# Side-chain swaps in an antibody Fv against a mycobacterial thioesterase domain-containing protein

The target is a thioesterase domain-containing protein from Mycobacterium.

Target sequence: MNTALPPQLSALNARFETGSRLDKFLKVSFSPGPERFTAFMALSGGSVAEMLDQTATHCGTLVTGKGLPTLTMTVNYLRAGTGSSFIATTRMLSLTRTSALLRAELADEQGRAIASASVAANLRDITRYL

Starting Fv, with its heavy chain (HC) and light chain (LC) each numbered sequentially: VH: EVQLVQSGAEVKKPGESLKISCKGSGYTTLDFGIGWVRQMPGKGLEWMGMINMKSSRTRYSPSFQGQVTISADKSITTAYLQWSSLKASDTAMYYCARIDESIDKFRFGPWGQGTLVTVSS VL: DIVMTQTPLSSPVTLGQPASISCRSSQSLFDAIYGQLLSWLQQRPGQPPRLLIYKASNRDSGVPDRFSGSGAGTDFTLKISRVEAEDVGVYYCMQLAKGPTTFGGGTKVEIK

Here is the predicted structure of the unmutated complex.
Amino acid sequence: MNTALPPQLSALNARFETGSRLDKFLKVSFSPGPERFTAFMALSGGSVAEMLDQTATHCGTLVTGKGLPTLTMTVNYLRAGTGSSFIATTRMLSLTRTSALLRAELADEQGRAIASASVAANLRDITRYL
Amino acid sequence: EVQLVQSGAEVKKPGESLKISCKGSGYTTLDFGIGWVRQMPGKGLEWMGMINMKSSRTRYSPSFQGQVTISADKSITTAYLQWSSLKASDTAMYYCARIDESIDKFRFGPWGQGTLVTVSS
Amino acid sequence: DIVMTQTPLSSPVTLGQPASISCRSSQSLFDAIYGQLLSWLQQRPGQPPRLLIYKASNRDSGVPDRFSGSGAGTDFTLKISRVEAEDVGVYYCMQLAKGPTTFGGGTKVEIK
């Protein structure tokens, strides 16, 4: 898991922590730079959504070997992200030949929930998706 | 009622050190921040930086990075602003204010009463 | 840094008449979680600043309803519907969207 990161994950200073193709989950930690925060050191709403989306799509790629362009994402914001590092955990809920549904959750260093997302995505061959 | 009380006015000479305080009361948790603002005589407001009272994380404005130190003592809910070597150009009023970054609020207030710092030969 | 431009610099007004203060930012102040991250502060003569409006349009507790805030993105307005003697002072806008926090240059409201 310590290979070169995709640009979107690198921009969030992400690290793959653990994952399982068999159990269909992925855990990613983020230590974003100061530009990802509001003036009062709270993680911006756009950064929260991006962390959830990226973790979900990479979970899907881990499980399926395919690209997962997002069709829709619903984000519920629960708490301000005021720490310096954050953990997203994603699980695949369902998979068809052409689509996937995933659930992602973002938490702070203490495990307090910041946000959750439901992500619906299509499946694409990696060469066409990239 | 949440209140912020700052330490009293200071008259100093260039080169001296100084530490001023901002003490909070009426709080039930430490889940808030304290921001520091400078107002030079007859001028507007300038952001200096902040500290999160729970985590002790700080963030400085680039103009003040390395010029001052912001710190806290959680046991007495007090934030500090400190200079190791004052300059005459540090003569100003210094305010602290409470930072609430909760989703429904995101507010900067209430404010302390201010601490006048005068630095002259 | 986000530059905050306030106009006018001075607003002399007759008691009971409206006042309007404009604030423009060099970048959008919108956040998907928090909304429009623009605050208005009042500083009466010889007093510390006081929060009037947060998130562009929400009055803080104890702020009279003659104060209202509006705007989105890069353009924001504070209105005082009927100016009273106690409203004399300097008003500042303040952005909270990106660090470092920055302030407008201030608008002095005074009775003519």
């Amino acid at each position: 898991m310590n290979t070169a990161l995709p640009p979107q994950l690198s921009a969030l200073n992400a690290r793959f922590e653990t994952g399982s193709r068999l159990d269909k989950f992925l855990k990613v930690s983020f230590s974003p730079g100061p530009e990802r925060f509001t003036a009062f050191m709270a993680l911006s709403g756009g950064s929260v959504a991006e962390m959830l989306d990226q973790t979900a799509t990479h979970c899907g790629t881990l499980v399926t070997g395919k690209g997962l362009p997002t069709l829709t994402m619903t984000v519920n914001y629960l708490r301000a992200g005021t720490g310096s590092s954050f953990i997203a955990t994603t699980r695949m809920l369902s998979l068809t030949r052409t689509s996937a549904l995933l659930r992602a959750e973002l938490a702070d260093e203490q495990g307090r929930a910041i946000a959750s997302a439901s992500v619906a995505a299509n499946l694409r061959d990696i060469t066409r998706y990239l | 009622e949440v209140q912020l009380v700052q330490s009293g006015a200071e008259v100093k000479k260039p080169g001296e050190s100084l530490k001023i305080s901002c003490k909070g009361s009426g709080y039930t948790t430490l889940d808030f921040g304290i921001g520091w603002v400078r107002q030079m005589p007859g001028k507007g407001l300038e952001w200096m930086g902040m500290i999160n009272m729970k985590s002790s994380r700080t963030r400085y404005s680039p103009s003040f990075q390395g010029q001052v130190t912001i710190s806290a003592d959680k046991s007495i809910t007090t934030a500090y602003l400190q200079w190791s070597s004052l300059k005459a150009s540090d003569t100003a009023m210094y305010y602290c204010a409470r930072i609430d970054e909760s989703i429904d609020k995101f507010r900067f207030g209430p404010w302390g009463q201010g601490t006048l710092v005068t630095v002259s030969s | 840094d986000i530059v905050m431009t306030q106009t006018p610099l001075s607003s002399p007004v007759t008691l009971g008449q409206p006042a309007s203060i404009s604030c423009r930012s060099s970048q959008s102040l919108f956040d998907a979680i928090y909304g429009q991250l623009l605050s208005w502060l009042q500083q009466r003569p010889g007093q510390p600043p006081r929060l009037l409006i947060y998130k562009a349009s929400n009055r803080d507790s104890g702020v009279p309803d003659r104060f209202s805030g509006s705007g989105a993105g890069t353009d924001f307005t504070l209105k005082i519907s009927r100016v009273e003697a106690e409203d004399v002072g300097v008003y500042y806008c303040m952005q909270l969207a990106k660090g470092p926090t920055t302030f407008g240059g201030g608008t002095k409201v005074e009775i003519k």

All structures here are computer models, and every effect on binding is predicted from them rather than measured.

## HC CDR2 and the target's P34 to M41 stretch

The first design pairs HC R59A with LC K98I. In the starting Fv, which serves as the incumbent, HC R59 hydrogen-bonds to the backbone of target P34 and T38 and lies against target M41. LC K98 hydrogen-bonds to the backbone of target E35.

Predicted binding is much weaker. The variant has no reliably modelled pose, so its contacts are unknown. Neither new side chain can donate a hydrogen bond, which may explain the loss, though the two effects cannot be separated.

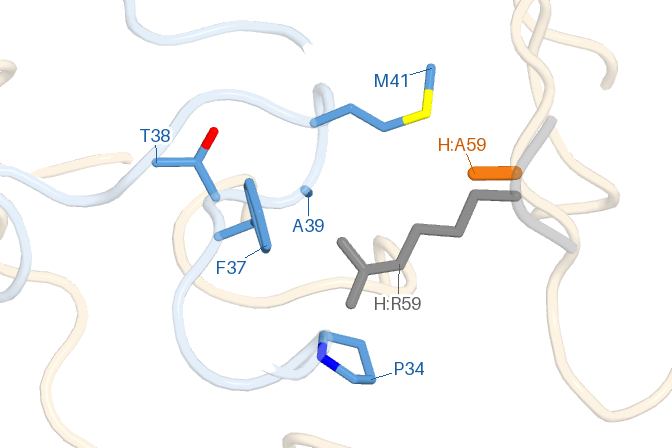
HC R59A, with the old side chain in gray, the new one in orange, and target residues including P34, T38 and M41 in blue. These views use one predicted model apiece and draw its polar contacts as dashes; the text follows the consensus of the predictions, so the two can differ.

HC R59W comes with LC Y34W. The first swap replaces the arginine that reaches the target backbone, and the second enlarges a tyrosine resting on target T38 and A42.

The pair is predicted to destabilize the complex, and the incumbent stays. Where the two indole rings would sit is uncertain. Lost arginine hydrogen bonds and crowding near target T38 are both plausible causes.

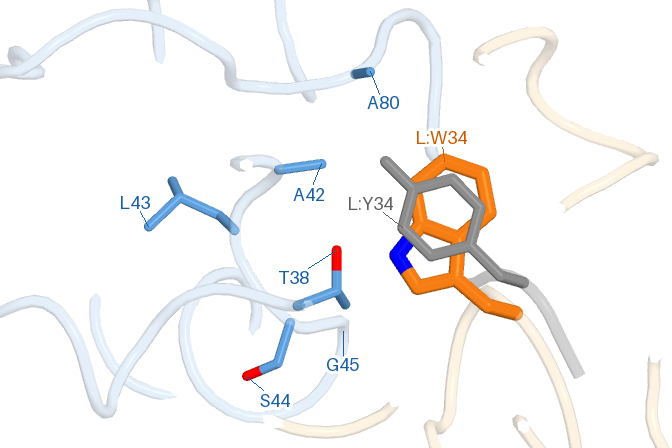
LC Y34W beside target T38, A42, L43 and A80.

The next design combines HC R59M, HC E101A and LC Y34I. Along with the arginine's backbone bonds, these swaps involve the contact of HC E101 with target T82 and those of LC Y34 with target T38 and A42.

The result is far weaker predicted binding, with no dependable placement of the Fv. Methionine keeps much of arginine's length without its polar tip, while the other two swaps shorten side chains, so hydrogen bonding and packing may both suffer.

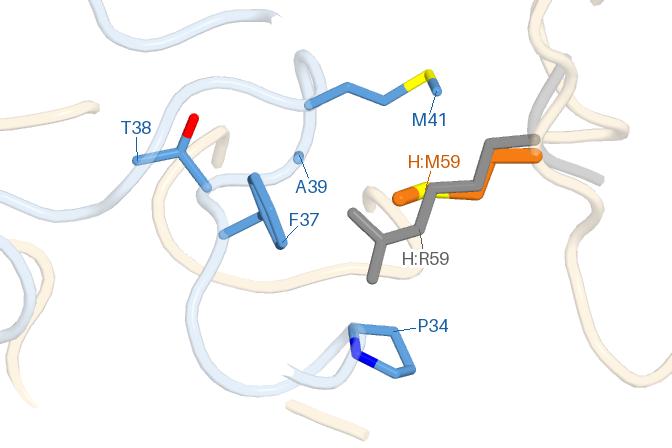
HC R59M near target P34, T38 and M41.

HC R59F is tried with LC M94D and LC K98V. HC R59 and LC K98 both bond to the target backbone, whereas LC M94 has no consistent contact with the target.

Predicted binding is weaker than the incumbent's, and the models leave the new contacts unresolved. Two hydrogen-bonding side chains are again gone, and the aspartate may add a cost by placing charge where a nonpolar residue sat.

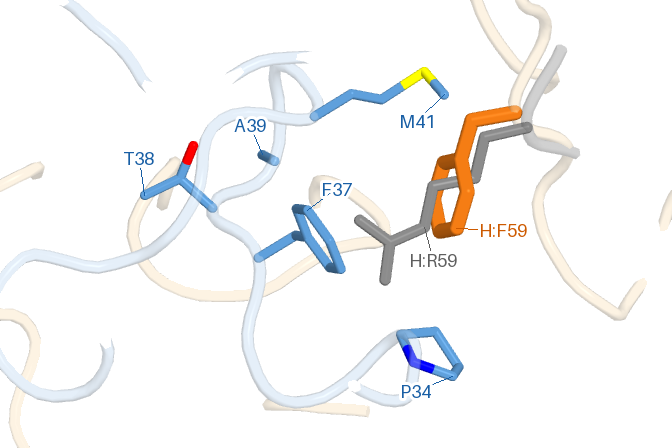
HC R59F with target P34, F37, T38 and M41.

Another design carries HC R59D, LC L37F and LC L96N. HC R59 bonds to target P34 and T38, and LC L37 only grazes that threonine. LC L96 leans on target F40 and shares a main-chain hydrogen bond with target A39.

These swaps are predicted to destabilize the complex greatly, and no trustworthy pose emerges. Aspartate is short and a poor partner for backbone carbonyls, and asparagine offers a phenyl ring less nonpolar surface than leucine does. Either could contribute, as could the added bulk at LC 37.

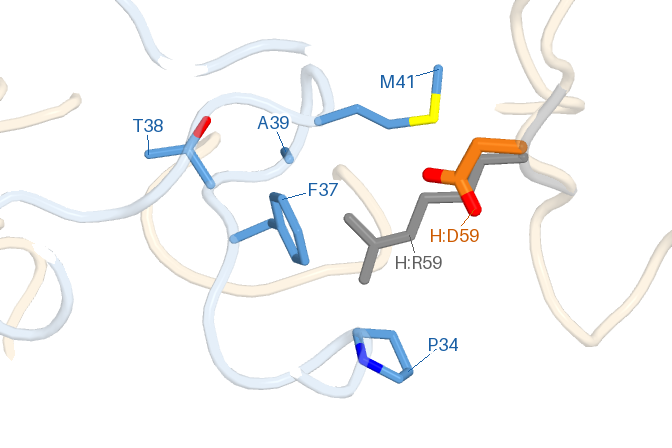
HC R59D laid onto the incumbent's pose, near target P34, T38 and M41.

HC M50K is a single swap of a methionine that sits against target F40 and M41.

Predicted binding becomes much weaker. There is no credible pose to inspect, but the loss belongs to this position alone. Lysine is roughly as long as methionine, so the likely problem is its charge, which would be poorly solvated against two hydrophobic residues.

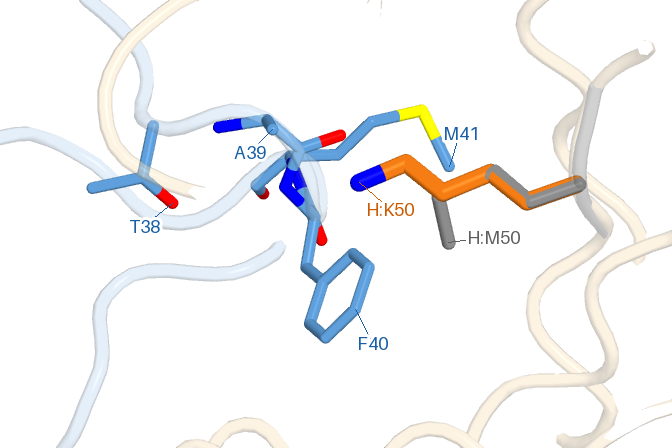
HC M50K superimposed on the incumbent's pose, beside target F40 and M41.

HC M50F, HC R59V and LC A97E are made together. Both HC residues touch target M41, with HC M50 also meeting target F40 and HC R59 bonding to the nearby backbone. LC A97 lightly brushes target F37, T38 and A39.

A large destabilization is predicted, so the starting Fv remains the incumbent. The new geometry is uncertain, and a rigid ring, missing hydrogen bonds or an added charge could each be responsible. Every design that replaces HC R59 has weaker predicted binding, which suggests that the arginine matters, although none changes it alone.

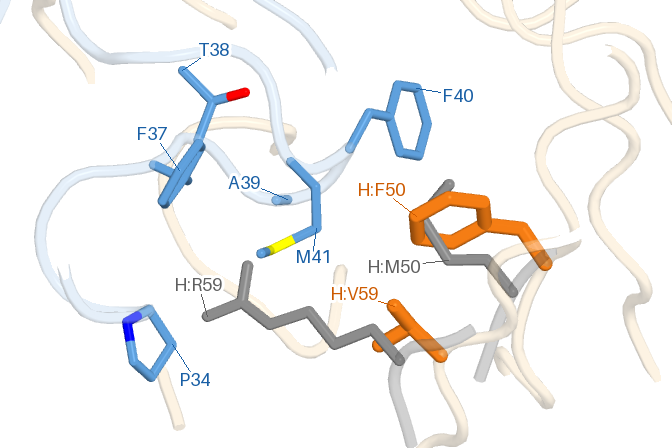
HC M50F and HC R59V with target P34, T38, F40 and M41.

## The loops around target Y77 and T82

LC I33M changes a CDR1 residue that lies against target G45 and Y77.

Predicted binding is much stronger, and this design becomes the incumbent. The methionine touches the same two residues, so the contacts alone do not explain the gain. One possibility is that a flexible, unbranched chain fits the surface formed by the glycine and the tyrosine ring more comfortably than β-branched isoleucine.

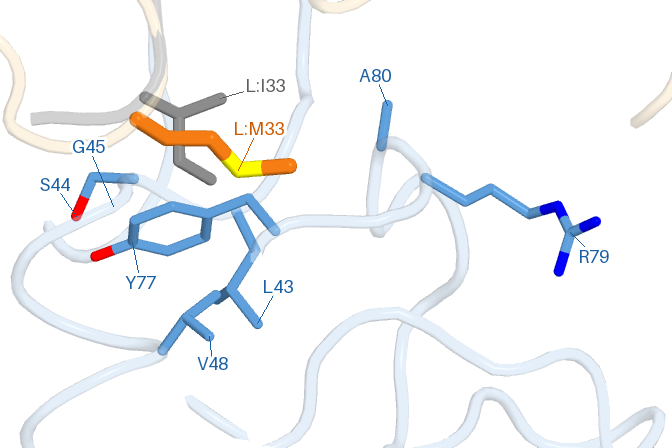
LC I33M among target G45, V48, Y77 and R79.

With LC M33 in place, the next design adds HC R57Y, HC R107K and LC T101R. HC R57 rests on target M41 and hydrogen-bonds to the backbone of target T82. HC R107 has only marginal contact with target F40, as does LC T101 with target A39 and F40.

The combination is predicted to destabilize the complex severely and is dropped. Its bound arrangement is unclear. Tyrosine may fail to reproduce the backbone bond, and an arginine at LC 101 may bring too much bulk and charge close to target F40.

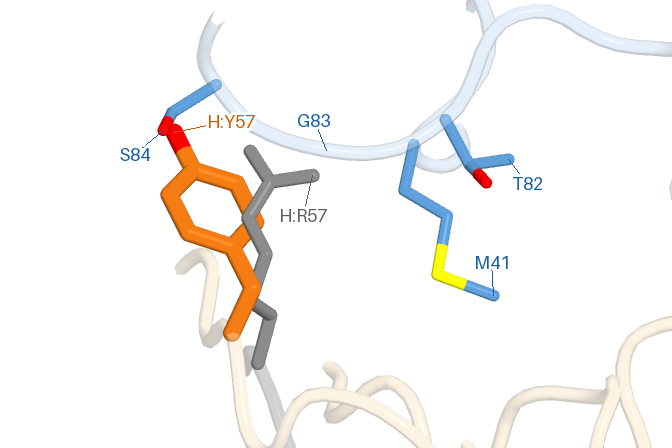
HC R57Y near target M41, T82, G83 and S84.

HC I103Y and HC R107M both lie in CDR3. In the incumbent, HC I103 fits against target Y77, L78 and R79, while HC R107 just reaches target F40.

Predicted binding is weaker, and neither swap is kept. HC Y103 retains only a glancing contact with target Y77, and HC M107 stays as peripheral as the arginine. Lost packing at HC 103 is the more visible explanation, as though the ring cannot settle where isoleucine does, but removing the charge at HC 107 could also matter.

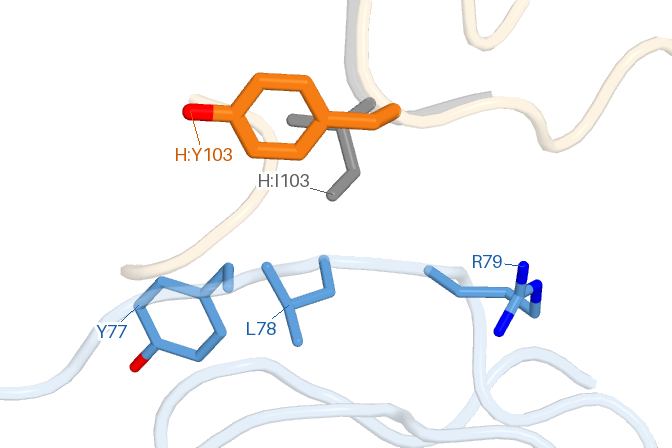
HC I103Y beside target Y77, L78 and R79.

HC E101M is paired with LC A97V. The glutamate lies against target A42 and T82, and the alanine skims target F37, T38 and A39.

This design is predicted to stabilize the complex, so both swaps join LC M33 in the incumbent. HC M101 keeps target T82 and now meets target F40 in place of A42, while LC V97 makes the same faint contacts as before. Replacing a carboxylate with a nonpolar chain beside the phenyl ring is a plausible benefit, though the valine's share is unknown.

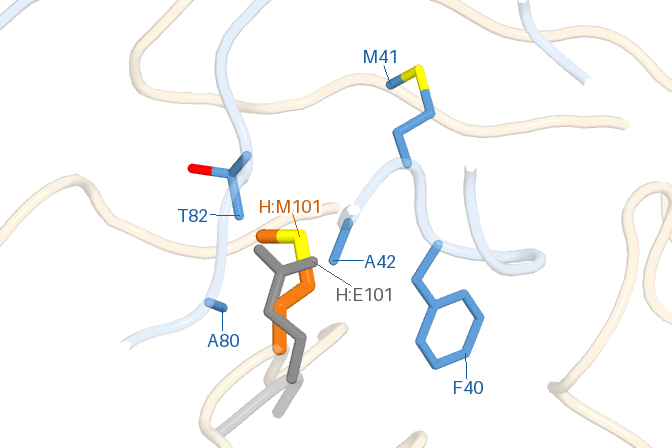
HC E101M with target F40, A42 and T82.

HC T58Y and LC M33W follow. HC T58 sits at the fringe of target M41, and LC M33 in this incumbent contacts target G45, Y77 and R79.

Predicted binding is far weaker, and the incumbent holds. HC Y58 still hardly engages target M41. LC W33 lies on target Y77, R79 and A80 but leaves G45, and HC I103 loses its contact with target Y77. The indole may be too large for the spot that methionine occupies, disturbing the neighbouring loop, although an effect of HC Y58 cannot be excluded.

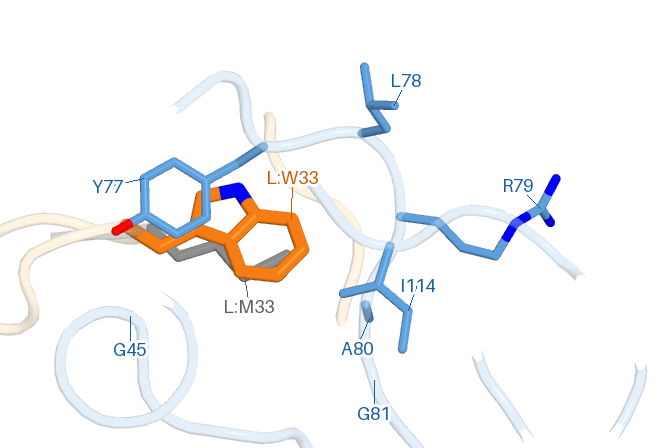
LC M33W among target G45, Y77, R79 and A80.

## Both CDR3 loops around target F40

HC F106H replaces a phenyl ring that touches target T38 and F40.

Predicted binding is essentially unchanged, and the incumbent stays. The histidine keeps target F40 but gives up T38. LC Y34 and LC L37 gain contact with target F40 as HC W47 loses it, and HC R57 loses its packing on target M41 and a backbone hydrogen bond to target G83. These gains and losses may roughly cancel.

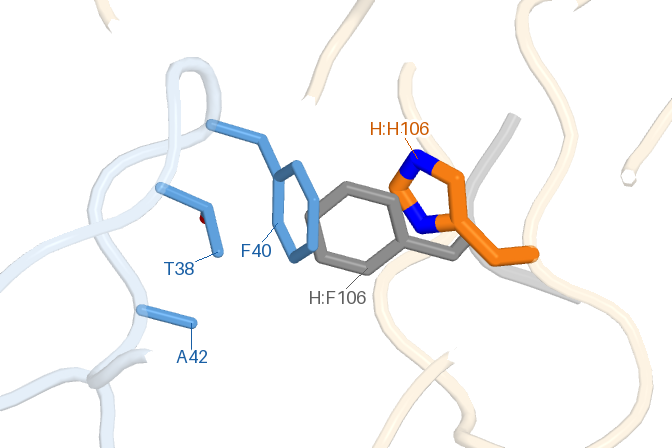
HC F106H near target T38, F40 and A42.

LC L96P alters the residue that presses on target F40 and bonds, backbone to backbone, with target A39.

The swap is predicted to leave the complex about as stable as before, and it is not adopted. Both contacts persist, and HC R57 picks up packing against target G83. Proline has no amide hydrogen, so the surviving bond presumably uses its carbonyl, while its ring supplies nonpolar surface much as leucine does.

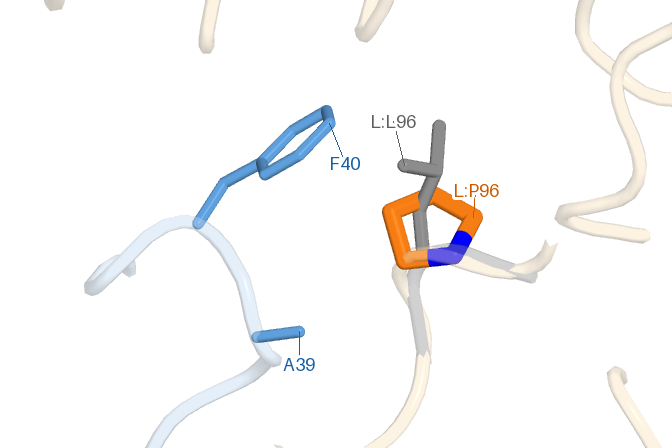
LC L96P beside target A39 and F40.

HC F108L exchanges another ring that contacts target F40 for a smaller, aliphatic side chain.

There is little difference in predicted binding, leaving the incumbent in place. Leucine still meets target F40, which suggests that this position needs hydrophobic surface more than it needs an aromatic ring.

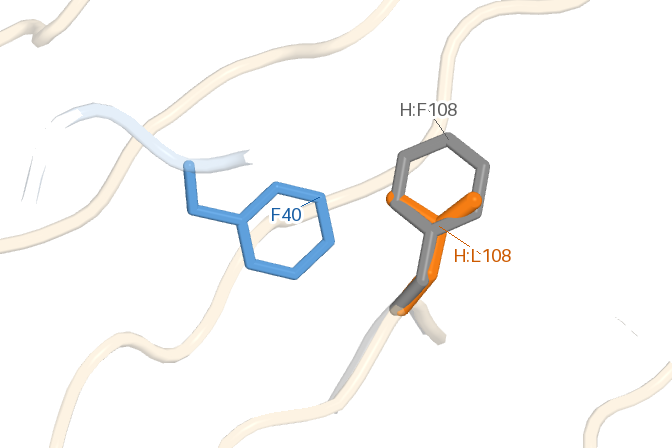
HC F108L with target F40.

HC F106H, HC F108L and LC L96P are now made together on the same incumbent. All three original residues touch target F40, with HC F106 also on target T38 and LC L96 bonded to target A39.

Predicted binding is stronger, and the design becomes the incumbent. All those contacts survive, and HC H106 adds a hydrogen bond to target T38 that is absent with the single swap. Elsewhere, HC R59 gains packing on target P34, LC A32 reaches target Y77, and LC Y34 hydrogen-bonds to the backbone of target L43. HC W47 parts from target F40, and LC M33 from target R79. Since each swap is neutral alone, the benefit appears cooperative: three smaller side chains may let the target loop seat differently and bring polar partners into range.

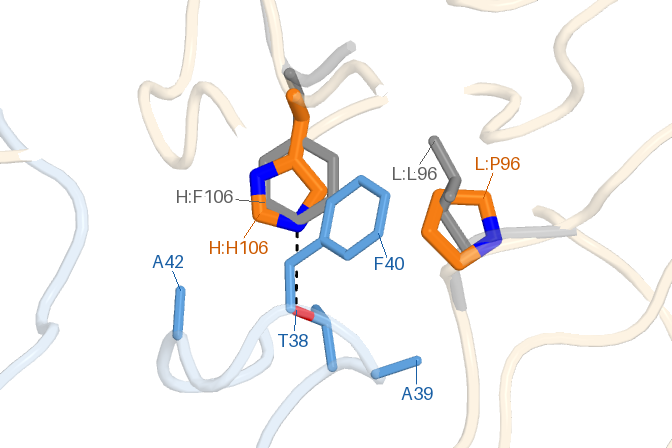
HC F106H and LC L96P with target T38, A39, F40 and A42.

## The interface as a whole

The best design overall carries HC E101M, F106H and F108L together with LC I33M, L96P and A97V. Its predicted binding is much stronger than that of the starting Fv, and its interface is modelled with confidence.

Its sequence: VH: EVQLVQSGAEVKKPGESLKISCKGSGYTTLDFGIGWVRQMPGKGLEWMGMINMKSSRTRYSPSFQGQVTISADKSITTAYLQWSSLKASDTAMYYCARIDMSIDKHRLGPWGQGTLVTVSS VL: DIVMTQTPLSSPVTLGQPASISCRSSQSLFDAMYGQLLSWLQQRPGQPPRLLIYKASNRDSGVPDRFSGSGAGTDFTLKISRVEAEDVGVYYCMQPVKGPTTFGGGTKVEIK

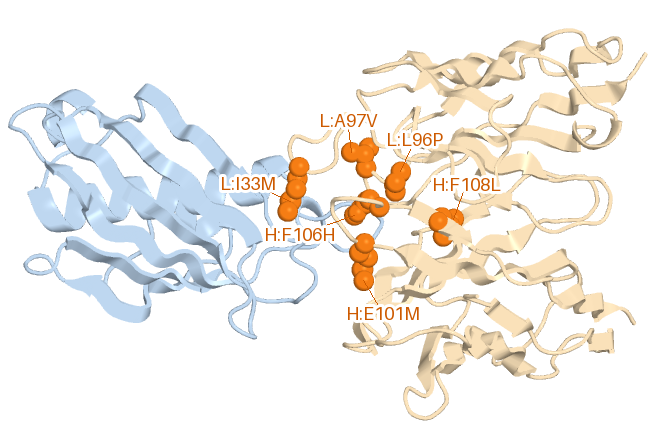
The whole final complex, with the target in pale blue, the Fv in pale orange, and side chains that differ from the start as orange spheres.

The predictions favor a largely nonpolar enclosure for target F40, built from HC M50, I99, M101, H106 and L108 with LC M94 and P96. HC 50 is best left as methionine, and methionine at HC 101 is favored in company with LC V97. Histidine at HC 106, leucine at HC 108 and proline at LC 96 help as a set, so swaps that are neutral around a shared target residue are worth combining.

At the second patch, around target G45 and Y77, the models prefer moderately sized hydrophobic side chains. Methionine at LC 33 has the clearest support, and isoleucine at HC 103 covers target Y77 to R79.

Polar contacts surround these patches in the best model: LC D31 and LC Y34 bond to the backbone of target G45 and L43 respectively, HC H106 bonds to target T38, and LC P96 holds the backbone of target A39. HC D31 forms a salt bridge with target R112, near which the like charge of HC K54 remains untested. The predictions also favor keeping arginine at HC 57 and HC 59, although that evidence comes from combined swaps, and in the best design both contribute by packing around target M41.

The clearest thing to avoid, according to the predictions, is lysine at HC 50. With less certainty, they also argue against other new charges near the target's F40 loop and against large aromatic rings at LC 33 or HC 103.